Researcher: The surface our nanobody covers is a patch of helix and strand, with hydrophobic side chains among acidic ones, on the Aste57867_3145 protein of Aphanomyces stellatus.

The target, possibly a single domain, is: MTAREKSKEDVEKPPITRKRWAELNKVLDVQKKMMKLDGMPSSIAYSDLSWTMVEPIFEEYTIPYRPPKKDIDLNEMDGLYSCLLRFTKTFGRIFSGKEAKRLFFIAPILAYVSYLFGGNVQVLVEENVVGEKVHTNGRFEFVLRRGLKRICIVEAKKDDMDQGLAQNLVGCEALADVEQLDVVYGIVTNYTQWIFFKSEKDWIHQHNTTIQLDQDDLPAQESLRNIAEIIYGILSDDNESNNE

The starting nanobody is: EVQLQASGGGFVQPGGSLRLSCAASGYTISKSTMGWFRQAPGKEREFVSAISGRGGDGTYYADSVKGRFTISRDNSKNTVYLQMNSLRAEDTATYYCAPLTLRLLTLTLGDYGYWGQGTQVTVSS

Here is the predicted structure of the unmutated complex.
Amino acid sequence: MTAREKSKEDVEKPPITRKRWAELNKVLDVQKKMMKLDGMPSSIAYSDLSWTMVEPIFEEYTIPYRPPKKDIDLNEMDGLYSCLLRFTKTFGRIFSGKEAKRLFFIAPILAYVSYLFGGNVQVLVEENVVGEKVHTNGRFEFVLRRGLKRICIVEAKKDDMDQGLAQNLVGCEALADVEQLDVVYGIVTNYTQWIFFKSEKDWIHQHNTTIQLDQDDLPAQESLRNIAEIIYGILSDDNESNNE
Amino acid sequence: EVQLQASGGGFVQPGGSLRLSCAASGYTISKSTMGWFRQAPGKEREFVSAISGRGGDGTYYADSVKGRFTISRDNSKNTVYLQMNSLRAEDTATYYCAPLTLRLLTLTLGDYGYWGQGTQVTVSS
């Protein structure tokens, strides 16, 4: 019953590394020097990244993907829809507010799906992810933890989805580094547009989809179900390296 | 300006082989990830295979074709190939090639403007 027996998976696996980290760190280190950062930490913040800075690194690794989906009971979906209806009626239309309003509409989707795991999935808010071998640091609006491992970074944006791509993809590298995971997941969303990533050593898999809004800015139930079931499937993905 | 033309399709019996070619003009493929897609009538476009521009072990195959299809490139001819062996009726589709790195992060798979006409593969006894 010792802690050594429960850490057996960590002992059995070689350290996780990815060939793209060397090229990524060259870009990150140059940007850090241009910002004249002399103190600690010795890395650059995610918020200082741009898509044009990192795009050449990631574009060679990115391929299409159909993420797993897992069915969600109709009663749970009705509850989520009812929550978003109330939020629309009381916070106003999603497009009339600032980025913080997007968080209010994204959070229920994450929470309702995470709830289905009976406490095994937690939504961490404003969570720091500090790379060790990947030279970047900062906070993300949401990070999803399954068991003892943070496995998914969620980047919420109002307008600048390209900035969201940069932060999310680099964040996935840092997460794979510090959690020592073969596979990590990323989500970039502004509530209506959703980009899903599965980030692994040789490929980054991407899936784009949307929530359709009706004339009253309420989500079409089928497109909302589609998003929720993708998230449920991703968090249910049975990857032995990610399981506890 | 970018033009990608798939060719080499045809009629073939189950178990047969075909080799598809994708010649590019207005676009240099040597440092780009290139992909093959297929679409059967009434079905969504399906991702089949990719070859990276970064060299080494940079190939990907969908599970439905793994072990039967081989993607390759000839940078001197600016061309990507798909060798299709042990063909099955379910491989019947129009096959398309596209560069993945220009469009993937901003568009859905169905919105690639580089698809061209594609090349028809028909597997029938």

How do they meet?

Modeller: Numbering each chain sequentially, the binder's framework residues Phe37, Phe47 and Tyr60 lie over the target's Ile63, Pro64, Trp203 and His205, while its CDR loops reach Glu59 to Ile63 and Gln206. All structures and effects on binding here come from computation, not experiment.

Researcher: What happens with T101E and L109V, both in CDR3?

Modeller: The pair ranks level with the parent sequence and is dropped. The binder's Thr101 rests against the target's Glu59, whereas glutamate finds no lasting partner, and position 109 has none either way. The threonine's contact seems dispensable.

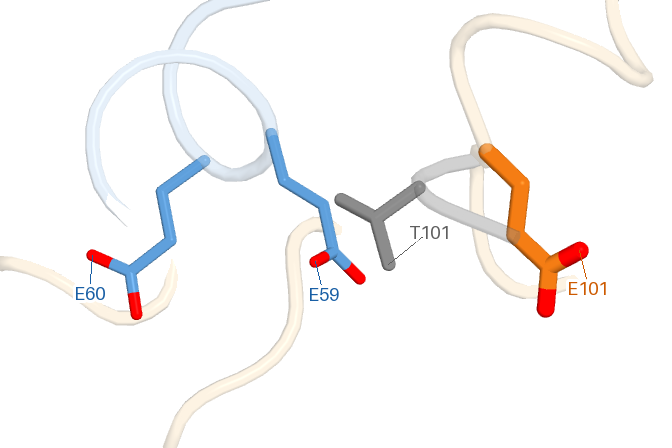
T101E beside the target's Glu59 and Glu60, with the old side chain gray, the new one orange and target residues blue. These views use one predicted model apiece and draw its polar contacts as dashes; some don't hold up in repeat predictions, and the text doesn't count them.

Researcher: And L100Y with L107N, also in CDR3?

Modeller: That is a large predicted loss. The binder's Leu100 sits against the target's Ile63, while Leu107 has no regular partner. The variant cannot be placed reliably, so crowding by tyrosine is only a guess.

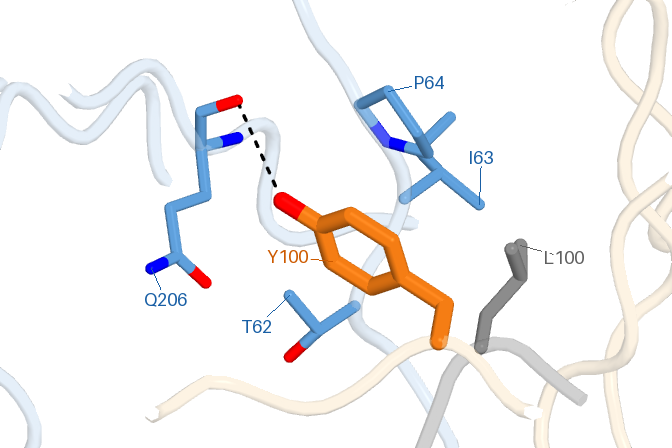
L100Y with the target's Thr62, Ile63, Pro64 and Gln206.

Researcher: Suppose L100Y comes with T33N in CDR1.

Modeller: It scores far below the parent sequence. The binder's Thr33 normally hydrogen-bonds to the backbone of the target's Glu60 and leans on Trp203. Again no trustworthy arrangement emerges, and either swap could be responsible.

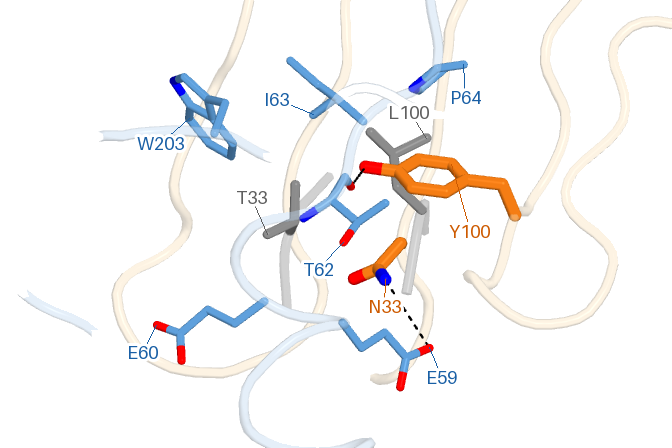
L100Y and T33N with the target's Glu59, Glu60, Ile63 and Trp203.

Researcher: What about T106S alone, in CDR3?

Modeller: The ranking is essentially unchanged, so threonine stays. It only grazes the target's Asn208, and serine lets go. Elsewhere, the binder's Arg54 gains a hydrogen bond to the target's Glu60 backbone while its Leu105 leaves Gln206, changes that may offset each other.

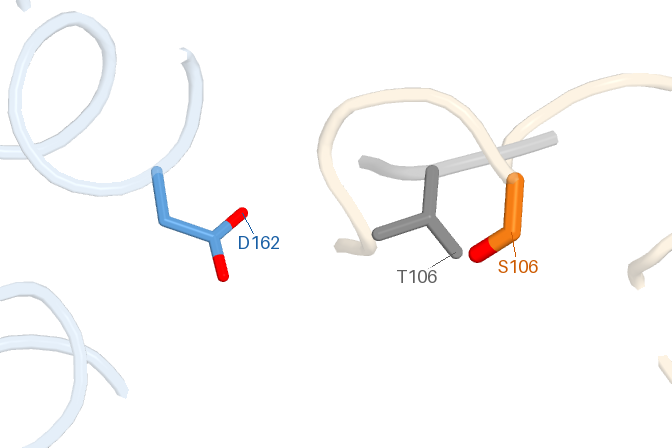
T106S near the target's Asp162.

Researcher: How does K31Q in CDR1 fare with L100F?

Modeller: This step is predicted to bind far more weakly. The binder's Lys31 only brushes the target's Glu60, and the variant has no dependable placement. An aromatic ring at binder position 100 keeps accompanying this result, suggesting poor fit beside the target's Ile63, though it is never tested alone.

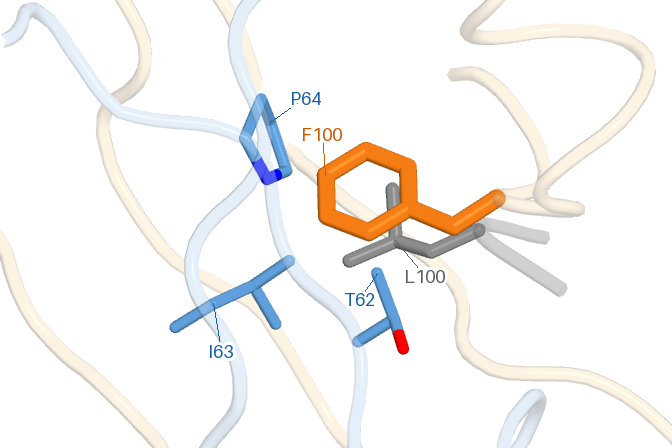
L100F with the target's Thr62, Ile63 and Pro64.

Researcher: What do G53A and G58L do in CDR2?

Modeller: They score above the parent sequence, and both are kept. The binder's Gly53 has no stable contact, and alanine just reaches the target's Glu60. Gly58 hardly meets the target's Trp203, but leucine nestles against Tyr61, Asp202 and Trp203. Covering those aromatic rings plausibly helps, although the swaps' contributions cannot be separated.

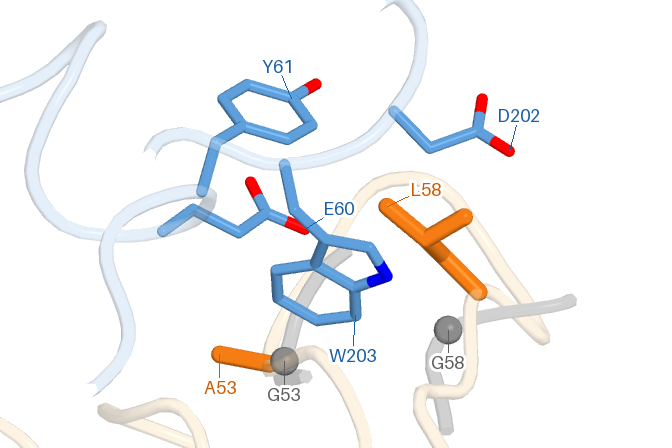
G58L and G53A with the target's Glu60, Tyr61, Asp202 and Trp203.

Researcher: From there, what about T33P in CDR1 with G55K in CDR2?

Modeller: The pair ranks worse. The binder's Pro33 lies against the target's Glu59 and Glu60, giving up threonine's hydrogen bond and its contact with Trp203. Lys55, like the glycine before it, holds nothing. Proline's lack of a hydrogen-bond donor is a likely cause, but lysine may contribute.

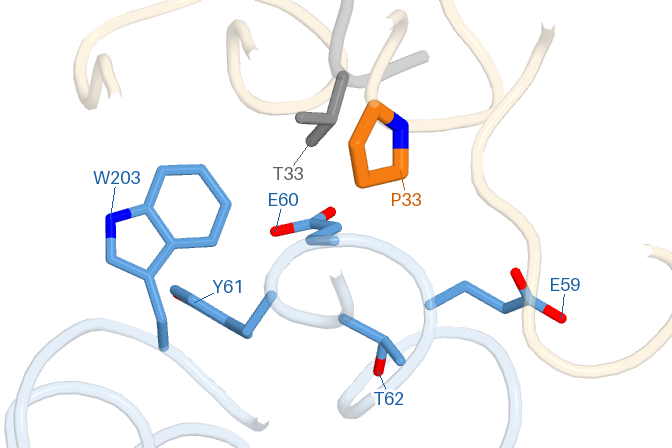
T33P with the target's Glu59, Glu60, Tyr61, Thr62 and Trp203.

Researcher: And R54P in CDR2 with L105I in CDR3?

Modeller: There is no clear predicted gain or loss, and neither is kept. Binder position 54 loses its backbone hydrogen bond to the target's Glu60, barely reaching it as proline. At 105, a light touch on the target's Gln206 and Asn208 becomes firmer packing against Gln206. The effects may cancel, or both be small.

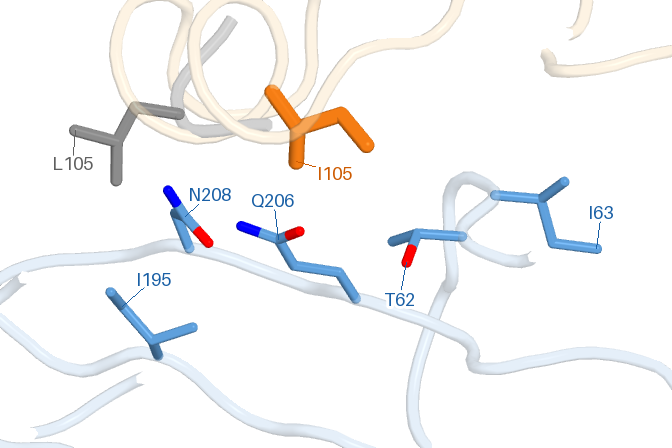
L105I with the target's Thr62, Ile63, Ile195, Gln206 and Asn208.

Researcher: What does T33Q do by itself?

Modeller: It is predicted to destabilize the complex. Glutamine bonds to the backbone of the target's Thr62 instead of Glu60 and leaves Trp203, though the binder's Leu109 picks up the target's Pro64. As with proline, both of threonine's contacts go, suggesting that its short, branched, hydroxyl-bearing side chain suits this spot.

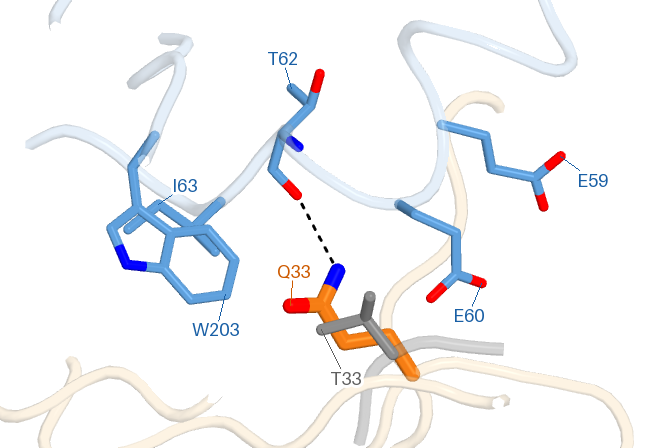
T33Q with the target's Glu59, Glu60, Thr62, Ile63 and Trp203.

Researcher: How about L102W in CDR3?

Modeller: That is predicted to bind more tightly, and it joins the parent sequence. Leucine contacts the target's Trp51, Glu59 and Thr62. Tryptophan spans Trp51, Glu55, Leu165 and Gln206, and its backbone hydrogen-bonds to Glu59. The binder's Leu105 and Thr106 also gain backbone bonds to the target's Gln206 and Asn208, respectively. The broad ring probably fills space between helices and helps seat the loop.

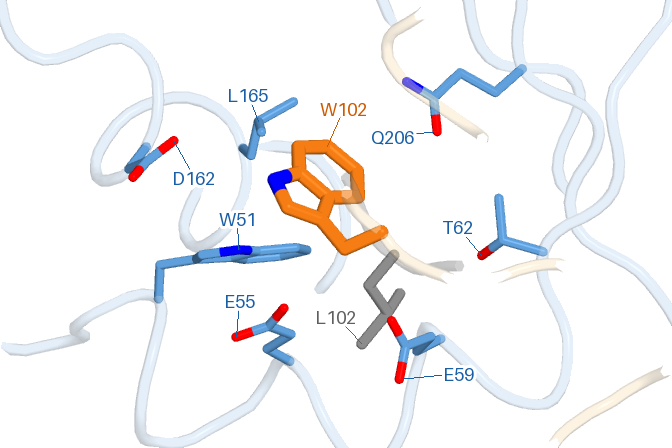
L102W among the target's Trp51, Glu55, Glu59, Thr62, Leu165 and Gln206.

Researcher: What comes of T106R and T108N in that loop?

Modeller: They bring a predicted gain and are carried forward. Binder position 106 trades its backbone bond with the target's Asn208 for a salt bridge to Asp162. Position 108, previously free, now skims the target's Asn208, and the binder's Trp102 adds a hydrogen bond to the target's Glu55 backbone. Charge pairing is an appealing explanation, but this step does not isolate it.

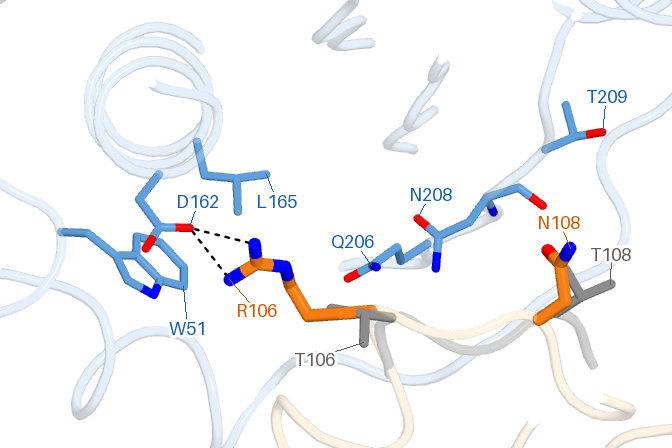
T106R and T108N with the target's Trp51, Asp162, Gln206 and Asn208.

Researcher: And A50T in CDR2 with N108D in CDR3?

Modeller: They rank far worse. The binder's Ala50 lightly touches the target's Ile63 and Trp203, and threonine presses closer. Asp108 loses the faint contact with the target's Asn208, while the binder's Arg54 gains a backbone bond to the target's Glu60. These contacts hardly explain the drop. A polar group crowding hydrophobic residues, or added negative charge near an acidic surface, might.

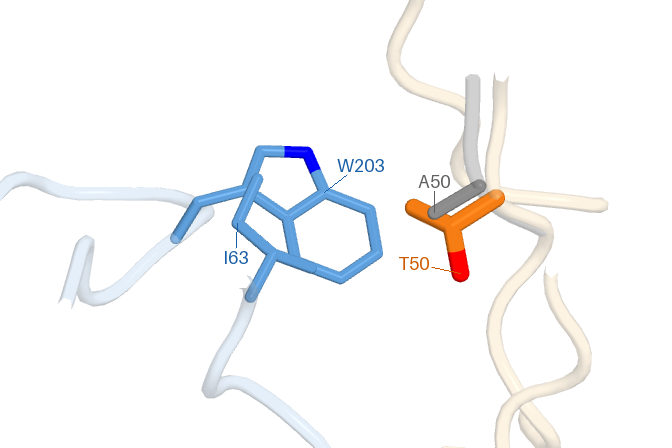
A50T with the target's Ile63 and Trp203.

Researcher: What is the effect of L107D, in CDR3?

Modeller: It scores about even with the parent sequence, which stays. Leucine's marginal contact with the target's Asn208 disappears, as does the backbone bond from the binder's Leu105 to the target's Gln206. This peripheral position apparently tolerates an acid.

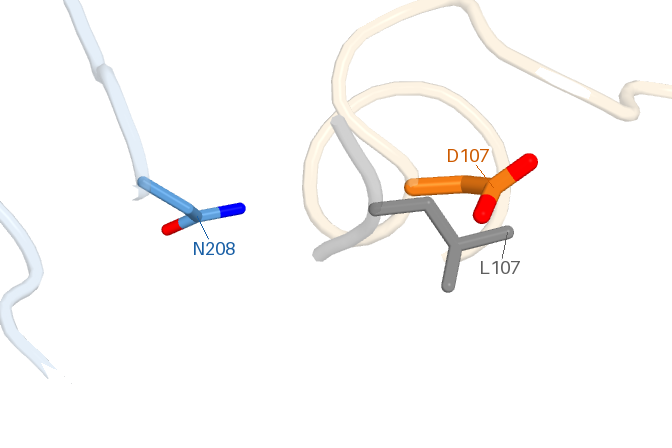
L107D near the target's Asn208.

Researcher: What if L100H and L105G go into CDR3 together?

Modeller: The pair is predicted to destabilize the complex greatly. The binder shifts, and position 100 leaves the target's Ile63 and Pro64 for Glu59. Leu105 covers the target's Thr62 to Pro64 and makes backbone bonds to Gln206 and Asn208, whereas glycine merely brushes Leu165, Ile195, Gln206 and Asn208. The binder's Trp102 also loses its hold on the target's Glu55 and its bond to Glu59. Together, the leucines seem to brace the loop.

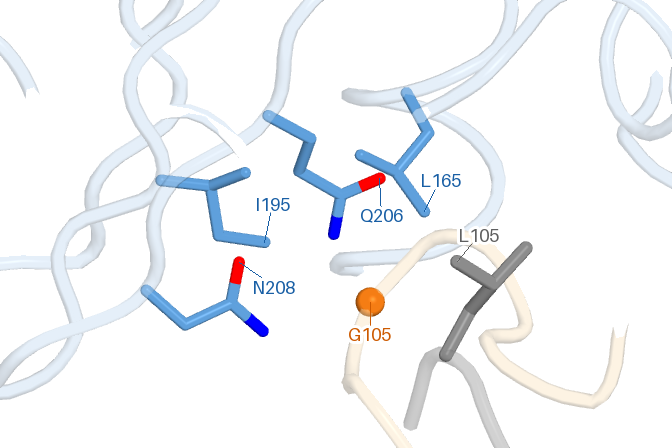
L105G with the target's Leu165, Ile195, Gln206 and Asn208, the old binder overlaid on the new pose.

Researcher: What about R106A on its own?

Modeller: It scores below the parent sequence. The salt bridge to the target's Asp162 goes, and alanine scarcely reaches Gln206 and Asn208. The binder's Leu105 loses both backbone bonds, and Trp102 its bond to the target's Glu55 backbone. New packing by the binder's Trp102 on Gln206 and Leu109 on Pro64 does not compensate. Arginine appears to matter, perhaps through both charge and loop positioning.

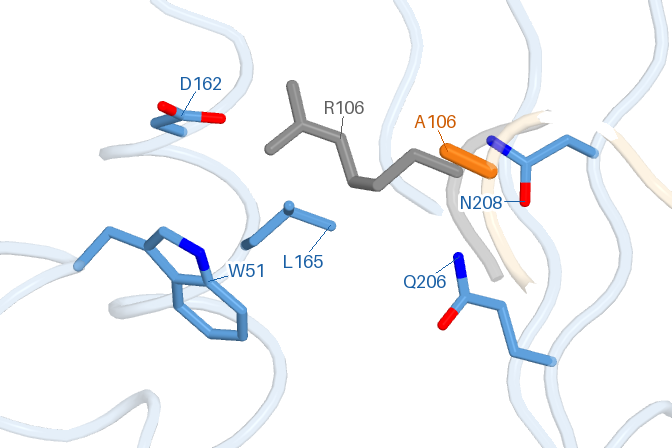
R106A with the target's Trp51, Asp162, Leu165, Gln206 and Asn208.

Researcher: How do S52Y and L58F fare in CDR2?

Modeller: The result is a large predicted loss. The binder's Ser52 just touches the target's Glu60 and Trp203; tyrosine lies against both and Tyr61, hydrogen-bonding to Glu60 and Tyr61. Phe58 keeps leucine's contacts with the target's Asp202 and Trp203 but loses Tyr61. The binder's Trp102 gains the target's Gln206 but loses its bond to the Glu55 backbone. The added contacts do not explain the result; the rings may crowd one another.

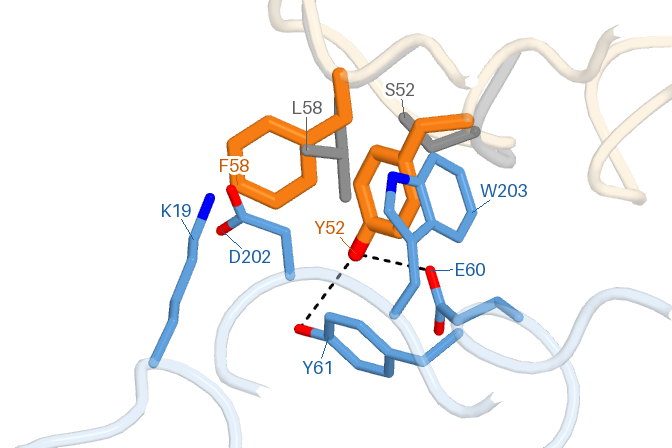
L58F and S52Y with the target's Glu60, Tyr61, Asp202 and Trp203.

Researcher: Which design is best overall?

Modeller: The one carrying G53A, G58L, L102W, T106R and T108N. It ranks far better than the start, and its interface is confidently predicted.

Its sequence is: EVQLQASGGGFVQPGGSLRLSCAASGYTISKSTMGWFRQAPGKEREFVSAISARGGDLTYYADSVKGRFTISRDNSKNTVYLQMNSLRAEDTATYYCAPLTWRLLRLNLGDYGYWGQGTQVTVSS

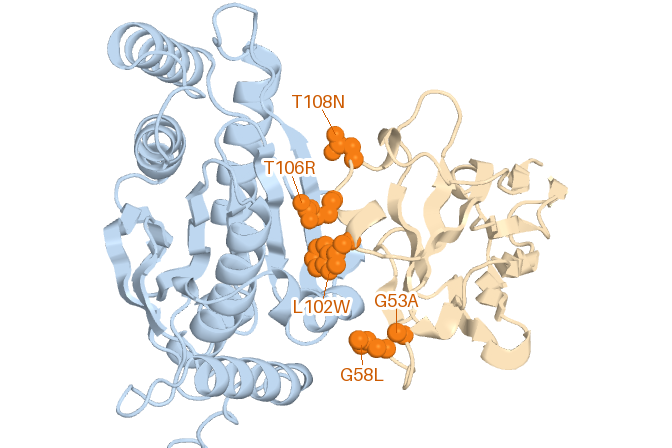
The final complex, with the target pale blue, the binder pale orange and side chains that differ from the start as orange spheres.

Researcher: So what does this target want from a binder?

Modeller: The predictions favor hydrophobic cover for the target's Ile63 and Pro64, supplied by the binder's Leu100, Leu105 and framework aromatics, with backbone bonds from Leu105 to Gln206 and Asn208. They favor tryptophan at binder position 102, among the target's Trp51, Glu55, Phe58 and Leu169, and arginine at 106, facing Asp162. Around the target's Glu60, Tyr61 and Trp203, they favor the binder's Thr33 and, as a pair, Ala53 and Leu58.

They argue against glutamine at binder position 33 and alanine at 106. With less certainty, since these swaps come only in pairs, avoid proline at 33, rings at 100, glycine at 105, aromatics at both 52 and 58, and threonine at 50 with aspartate at 108. Binder positions 101, 107 and 109 appear more forgiving.